# Fitting a nanobody to a thioredoxin-like fold

How does a binder cover oily side chains without stranding the charges beside them? This site mixes leucine, valine, phenylalanine and methionine with lysines and glutamates, which are costly to strip of water.

The target is a thioredoxin-like fold domain-containing protein from the TACK group, possibly a single domain of it: MKTTKTKVKIEVFVPLGSCVCNFAPFMEKIGRVTSRFKDVTEVQMKSNKSSEASKYGVQDMGIVINGKIKLSASFEEKELQDAISQEEQSQR

The starting binder is a nanobody: EVQLVESGGGLVKPGGSLRLSCAASGFTMSNNLMAWFRQAPGKEREFVSAISTDGNTDYVDSVKGRFTISRDNAKNSLYLQMNSLRAEDTAVYYCAALILDNAAPGFYHYWGQGTLVTVSS

Predicted complex (target, then binder):
């Protein structure tokens, strides 16, 4: 249709080697925000032991938006929403 | 509805090989993080391996170099090739899908019924 824009890339790092219960609330919070940005975001779940996690300095859990904005495990929904909106706007 | 069905378990001697399969329905496997977990008698379920949406793989240290996770997007199936099997690999192996759904917003995790792998002389 009209969206030829590059999607905002959201990399989500979680401790896959632990019980899902340890990161499920974190993922649920992310899902609540990203559901409001359908078709403009691309979300990828990754291990917190991945090379990308090391590159970004993510220890336990974290979110990296477009490879540059990093949010911690205790992020507020508004912080993620603002980061997505900011990056969406800058890709105009 | 999401369904995960494991197969390929059995009895094998130490040093042997098995290939586990997990057939998925009700979702597109390549769009989600897929994983294998295992639970030995009297132990907690532990992570074995995962394959992320971008194809990156991860393994628990005790299986690195012996196990290989893969998926076949055309068949919507996940595999675990298990080589150089040891007695300590004896467990029920579970296929899992970790799904972030935009339509019914939320994080979901689904599990198969499990397939038993027994490594014994």
């Amino acid at each position: 249709m009209k969206t030829t824009k590059t999607k905002v890339k959201i990399e989500v790092f979680v401790p896959l080697g632990s019980c899902v219960c340890n990161f499920a609330p974190f993922m649920e919070k992310i899902g609540r925000v990203t559901s409001r940005f359908k078709d403009v975001t691309e979300v990828q779940m990754k291990s917190n032991k991945s090379s990308e996690a090391s590159k970004y300095g993510v220890q336990d859990m974290g979110i990296v938006i477009n490879g540059k904005i990093k949010l911690s495990a205790s992020f507020e929904e508004k912080e993620l929403q603002d980061a997505i909106s900011q990056e969406e706007q800058s890709q105009r | 509805e999401v369904q995960l069905v494991e197969s390929g378990g059995g009895l094998v001697k130490p040093g042997g090989s098995l290939r586990l399969s997990c057939a998925a329905s009700g979702f597109t496997m390549s769009n989600n993080l897929m994983a294998w977990f295992r639970q030995a008698p009297g132990k907690e379920r532990e992570f074995v391996s995962a394959i992320s949406t971008d194809g990156n793989t991860d393994y628990v240290d005790s299986v690195k170099g012996r196990f290989t996770i893969s998926r076949d997007n055309a068949k919507n199936s996940l595999y675990l090739q298990m080589n150089s099997l040891r007695a300590e690999d004896t467990a029920v192996y579970y296929c899992a899908a970790l799904i972030l759904d935009n339509a019914a917003p939320g994080f979901y995790h689904y599990w198969g019924q499990g397939t038993l792998v027994t490594v014994s002389s």

All structures and binding outcomes here are computed, not measured. Numbering runs sequentially along each chain, and residues belong to the binder unless assigned to the target. CDR1, CDR2 and CDR3 are the nanobody's binding loops.

## CDR3 and the target's helices

Asn102 rests against target Lys38, and Pro105 against target Ser35. With tyrosine in place of Asn102 and glycine in place of Pro105, does binding go down?

Prediction: Yes, it drops. No reliable pose emerges to explain why, and the starting design stays.

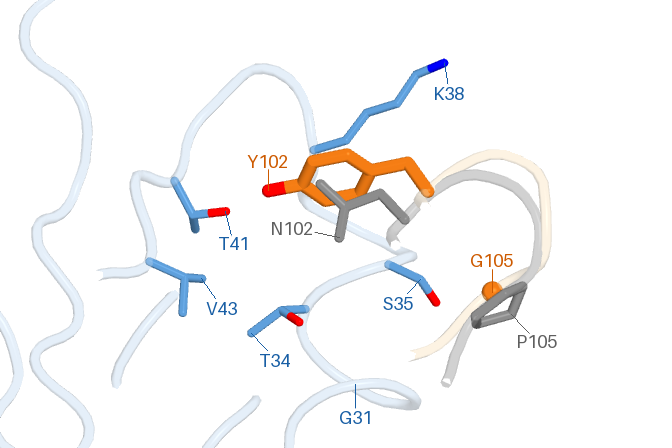
Tyr102 and Gly105 near target Ser35 and Lys38, with old side chains gray, new ones orange and target residues blue. Throughout, dashed lines are the polar contacts of just the one model drawn; some don't hold up in repeat predictions, and the text doesn't count them.

Asp54 forms a salt bridge with target Lys46 but lies near like-charged target Glu52; Leu98 touches target Phe23 and Met45. How do glycine in place of Asp54 and phenylalanine in place of Leu98 alter the interaction?

Prediction: It is greatly enhanced, making this the best design so far. Gly54 only grazes target Gln44, while Phe98 keeps leucine's partners and adds target Leu16. The ring may fill the oily patch better, though this round cannot separate the two changes.

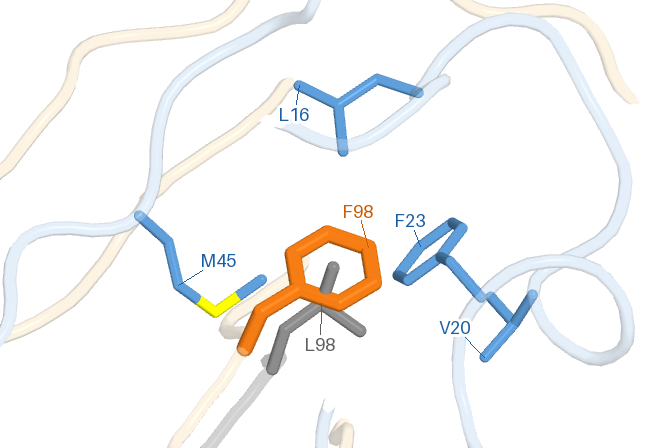
Phenylalanine in place of Leu98, beside target Leu16, Phe23 and Met45.

Phe98 now occupies that patch, Asn102 hydrogen-bonds to target Thr34, and His109 touches target Val20. What is the verdict on leucine in place of Phe98, tyrosine in place of Asn102 and phenylalanine in place of His109?

Prediction: Detrimental. The binder sits differently: Leu98 merely brushes target Met27, Tyr102 lacks the hydrogen bond, and Phe109 reaches target Phe23 and Met45, perhaps taking the vacated space.

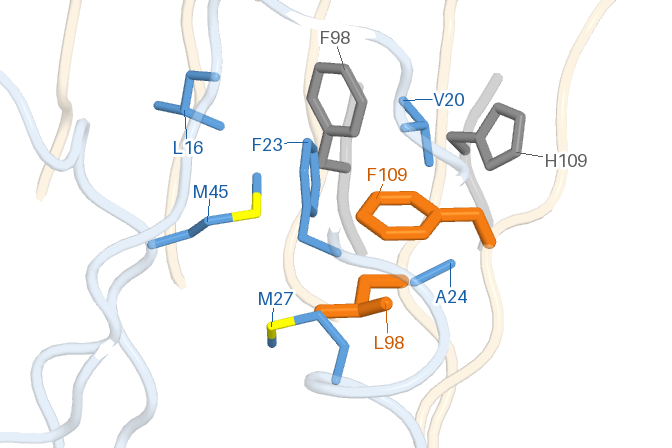
The changes to Phe109 and Leu98, near target Val20, Phe23 and Met45.

Starting from the same contacts, could leucine in place of Phe98 and tyrosine in place of Asn102, with His109 kept, give a tighter hold?

Prediction: No, a much looser one, with no dependable pose. Phe109 may have partly compensated for the missing ring in the previous round.

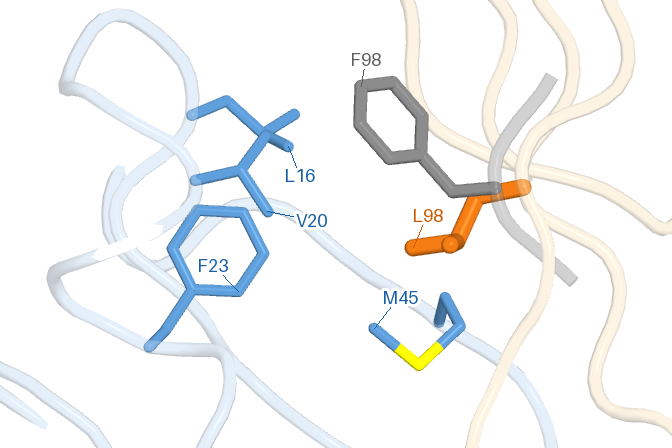
Leucine in place of Phe98, facing target Leu16, Phe23 and Met45.

## The oily patch and CDR2

Asp58 hydrogen-bonds to target Ser47, while Phe98 and Phe107 share target Phe23 and Met45. Could lysine in place of Asp58, methionine in place of Phe98 and lysine in place of Phe107 cost some grip?

Prediction: Yes, the grip loosens sharply, and no convincing complex forms. Placing a charge against oily residues is one possible cause.

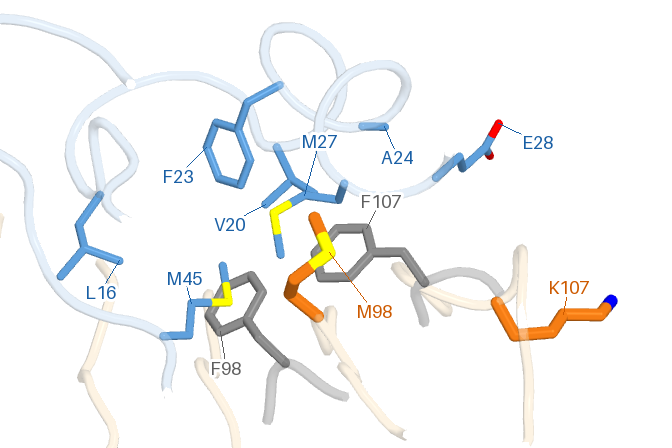
The changes to Met98 and Lys107, near target Phe23, Met27 and Met45.

Thr53 skims the target strand around Val43, Phe98 covers the patch, and Pro105 grazes target Ser35. Is binding worse or better with isoleucine in place of Thr53, tryptophan in place of Phe98 and serine in place of Pro105?

Prediction: Much worse. Tryptophan may be too bulky, but there is no trustworthy pose to check.

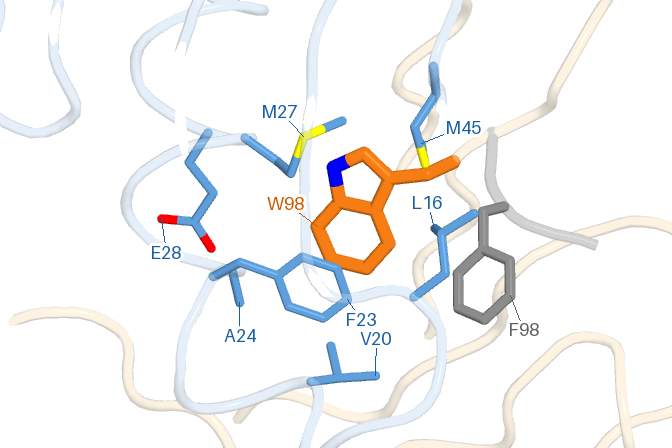
Tryptophan in place of Phe98, among target Val20, Phe23 and Met45.

Ser52 and Gly54 lightly touch that strand, and Leu100 lies against target Met27, Gly31 and Val43. With tyrosines in place of Ser52 and Gly54, and serine in place of Leu100, does binding go down?

Prediction: Yes, it drops steeply, leaving the binder's placement uncertain. Lost hydrophobic contact or crowding by the tyrosines could be responsible.

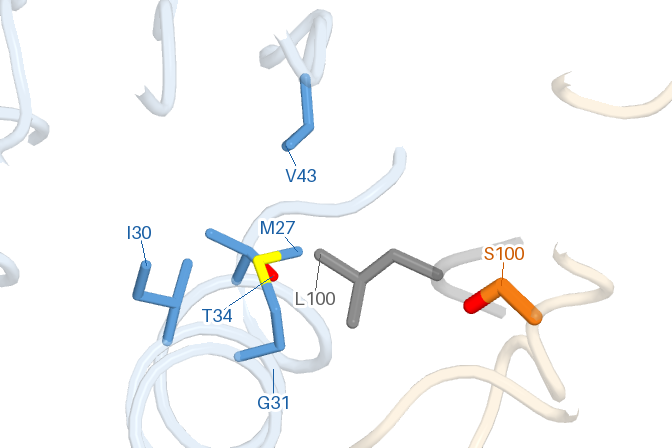
Serine in place of Leu100, near target Met27, Gly31 and Val43.

Thr53 and Gly54 both graze target Gln44, as Pro105 does target Ser35. How do valine in place of Thr53, aspartate in place of Gly54 and glycine in place of Pro105 alter the interaction?

Prediction: It is enhanced, and all three changes carry forward. Val53 settles against target Gln44, Asp54 regains its salt bridge with target Lys46, and Gly105 skims the helix. Aspartate's return suggests, without proving, that Phe98 drives the earlier gain.

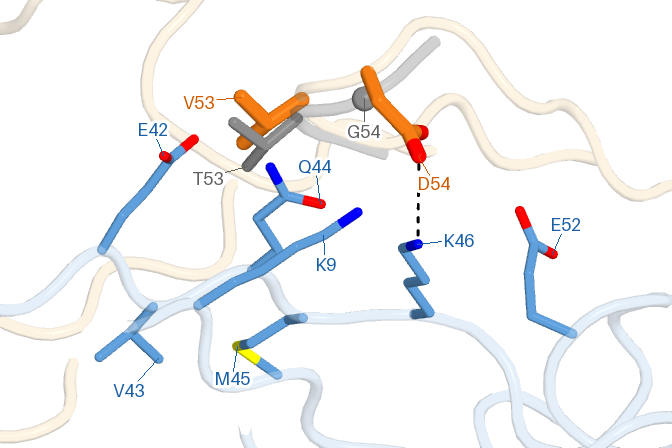
The changes to Asp54 and Val53, near target Gln44, Lys46 and Glu52.

## CDR3 from patch to rim

Phe98 now contacts target Leu16, Val20, Phe23 and Met45, while Asn102 brushes target Thr34, Ser35 and Lys38. What is the verdict on leucine in place of Phe98 and tyrosine in place of Asn102 in this setting?

Prediction: Strongly detrimental. Again no credible pose appears, so the newly adopted changes apparently cannot offset this pair.

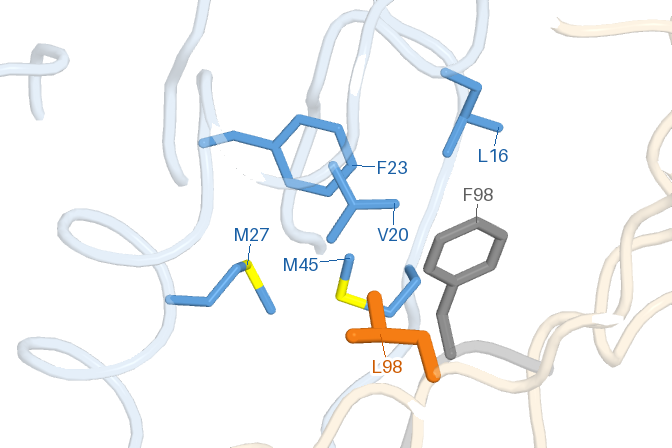
Leucine in place of Phe98, beside target Val20, Phe23 and Met45.

Asn102 has those light contacts, and His109 leans on target Val20. Could tyrosine in place of Asn102 and phenylalanine in place of His109 tighten the hold?

Prediction: No, it is far looser, even with Phe98 present. Tyr102 hydrogen-bonds to the backbone of target Val43, and Phe109 still meets target Val20, so the contacts do not explain the loss.

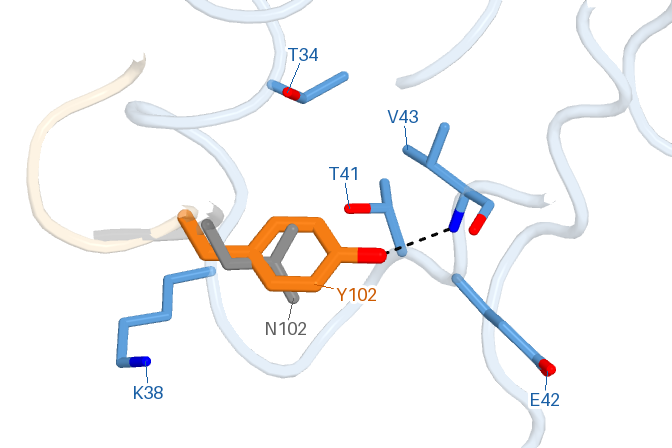
Tyrosine in place of Asn102, near target Lys38 and Val43.

Asp58 hydrogen-bonds to target Ser47 and touches target Lys49; Ala104 grazes target Ser35. Could glutamate in place of Asp58 and threonine in place of Ala104 cost some grip?

Prediction: No, the grip tightens, and both join the best design so far. Glu58 keeps both neighbours without the hydrogen bond, and Thr104 still only grazes the serine. The longer acid may suit the nearby lysine, but neither change is tested alone.

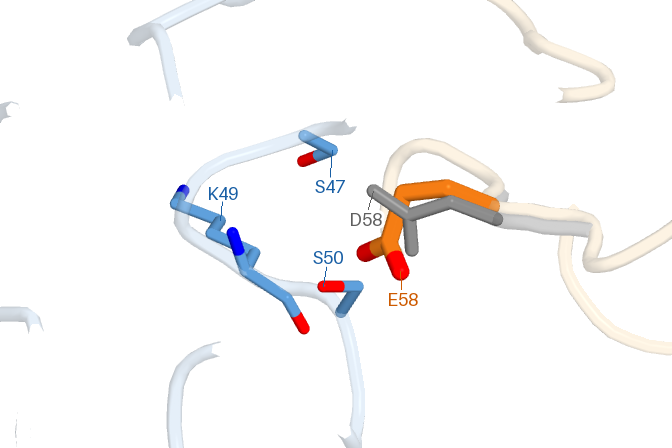
Glutamate in place of Asp58, beside target Ser47 and Lys49.

Asn102 now hydrogen-bonds to the backbone of target Lys38, and Phe107 covers target Phe23, Ala24, Met27 and Met45. Is binding worse or better with arginine in place of Asn102 and alanine in place of Phe107?

Prediction: Much worse. Arg102 adds hydrogen bonding to target Thr41, but Ala107 reaches only target Met27 and Glu28. The polar gains probably cannot repay the loss of the ring.

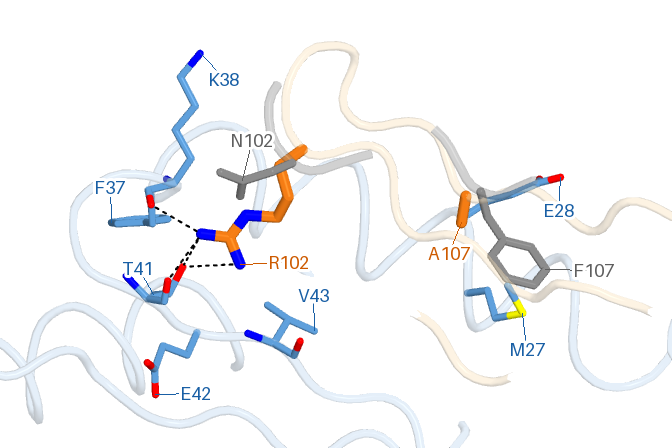
The changes to Arg102 and Ala107, near target Met27, Lys38 and Thr41.

## The edges of the interface

Gly105 skims the target helix from Glu28 to Ser35, and His109 meets target Val20. With tyrosine in place of Gly105 and isoleucine in place of His109, does binding go down?

Prediction: Yes, it drops sharply. Tyr105 presses on target Ser35 and Ile109 keeps target Val20, but Leu100 loses target Met27. The tyrosine may push the loop out of position.

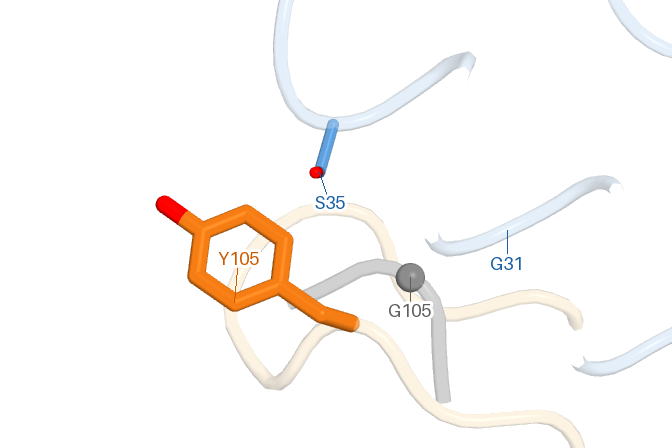
Tyrosine in place of Gly105, beside target Gly31 and Ser35.

Asn102 holds target Lys38, and His109 target Val20. How do leucine in place of Asn102 and valine in place of His109 alter the interaction?

Prediction: They leave it essentially unaltered and are not adopted. The backbone hydrogen bond disappears and both contacts become faint, suggesting that neither is essential.

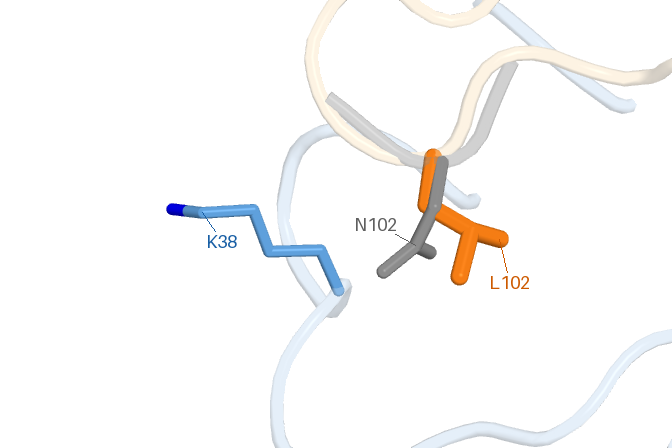
Leucine in place of Asn102, near target Lys38.

Val53 rests on target Gln44, Asn56 hydrogen-bonds to target Glu52, and Ala103 brushes target Ser35 and Lys38. What is the verdict on histidines in place of Val53 and Asn56, with serine in place of Ala103?

Prediction: Strongly detrimental. His53 hydrogen-bonds to target Glu42 and Gln44, His56 to target Glu52, and Ser103 grazes target Ser35. These contacts offer no clear explanation.

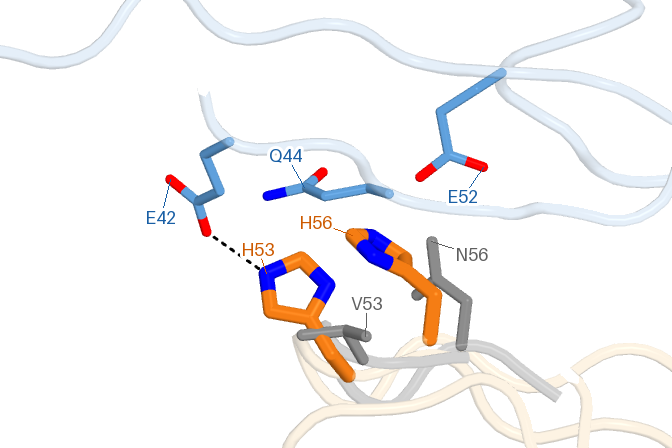
The changes to His53 and His56, facing target Glu42, Gln44 and Glu52.

Leu33, in CDR1, contacts target Leu16 and Met45; Ser52 skims the strand and Gly105 the helix. Could threonines in place of Leu33 and Ser52, with histidine in place of Gly105, give a tighter hold?

Prediction: No, a far looser one. Thr33 hydrogen-bonds to the backbone of target Met45 but loses target Leu16. Thr52 meets target Gln44, and His105 bonds to target Gly31 and Ser35. Val53 and Glu58 lose their packing, so the new bonds may come at the expense of fit.

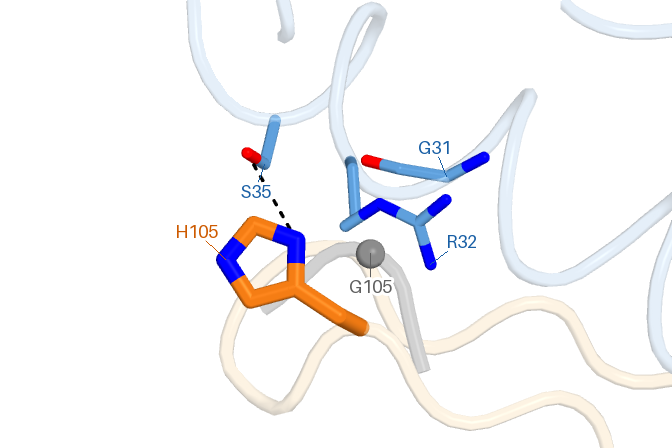
Histidine in place of Gly105, near target Gly31, Arg32 and Ser35.

## The whole interface

The best design overall carries Val53, Glu58, Phe98, Thr104 and Gly105. Its interface is confidently modelled, and it is predicted to bind far better than the start.

Its sequence is: EVQLVESGGGLVKPGGSLRLSCAASGFTMSNNLMAWFRQAPGKEREFVSAISVDGNTEYVDSVKGRFTISRDNAKNSLYLQMNSLRAEDTAVYYCAAFILDNATGGFYHYWGQGTLVTVSS

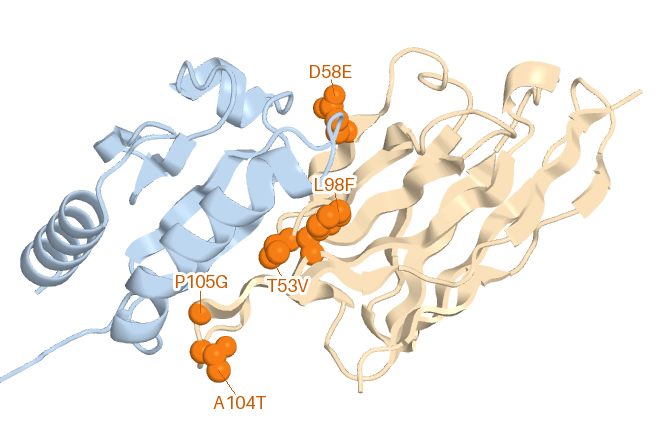
The final complex, with the target pale blue, the binder pale orange and side chains that differ from the start as orange spheres.

The predictions favor a hydrophobic centre: phenylalanines at 98 and 107 over target Phe23 and Met45, Leu100 against target Met27 and Val43, and Leu33 and framework Phe47 on target Leu16. Around it, they favor Val53 on target Gln44, acids at 54 and 58 near target Lys46 and Lys49, Asn56 toward target Glu52, and a small residue at 105. Positions 102 and 109 tolerate leucine and valine together.

They disfavor designs that replace the central phenylalanines, make the leucines polar, add bulk at 105 or put tyrosine at 102, although combined changes leave individual blame uncertain. Extra hydrogen bonds at the rim are not expected to make up for lost packing.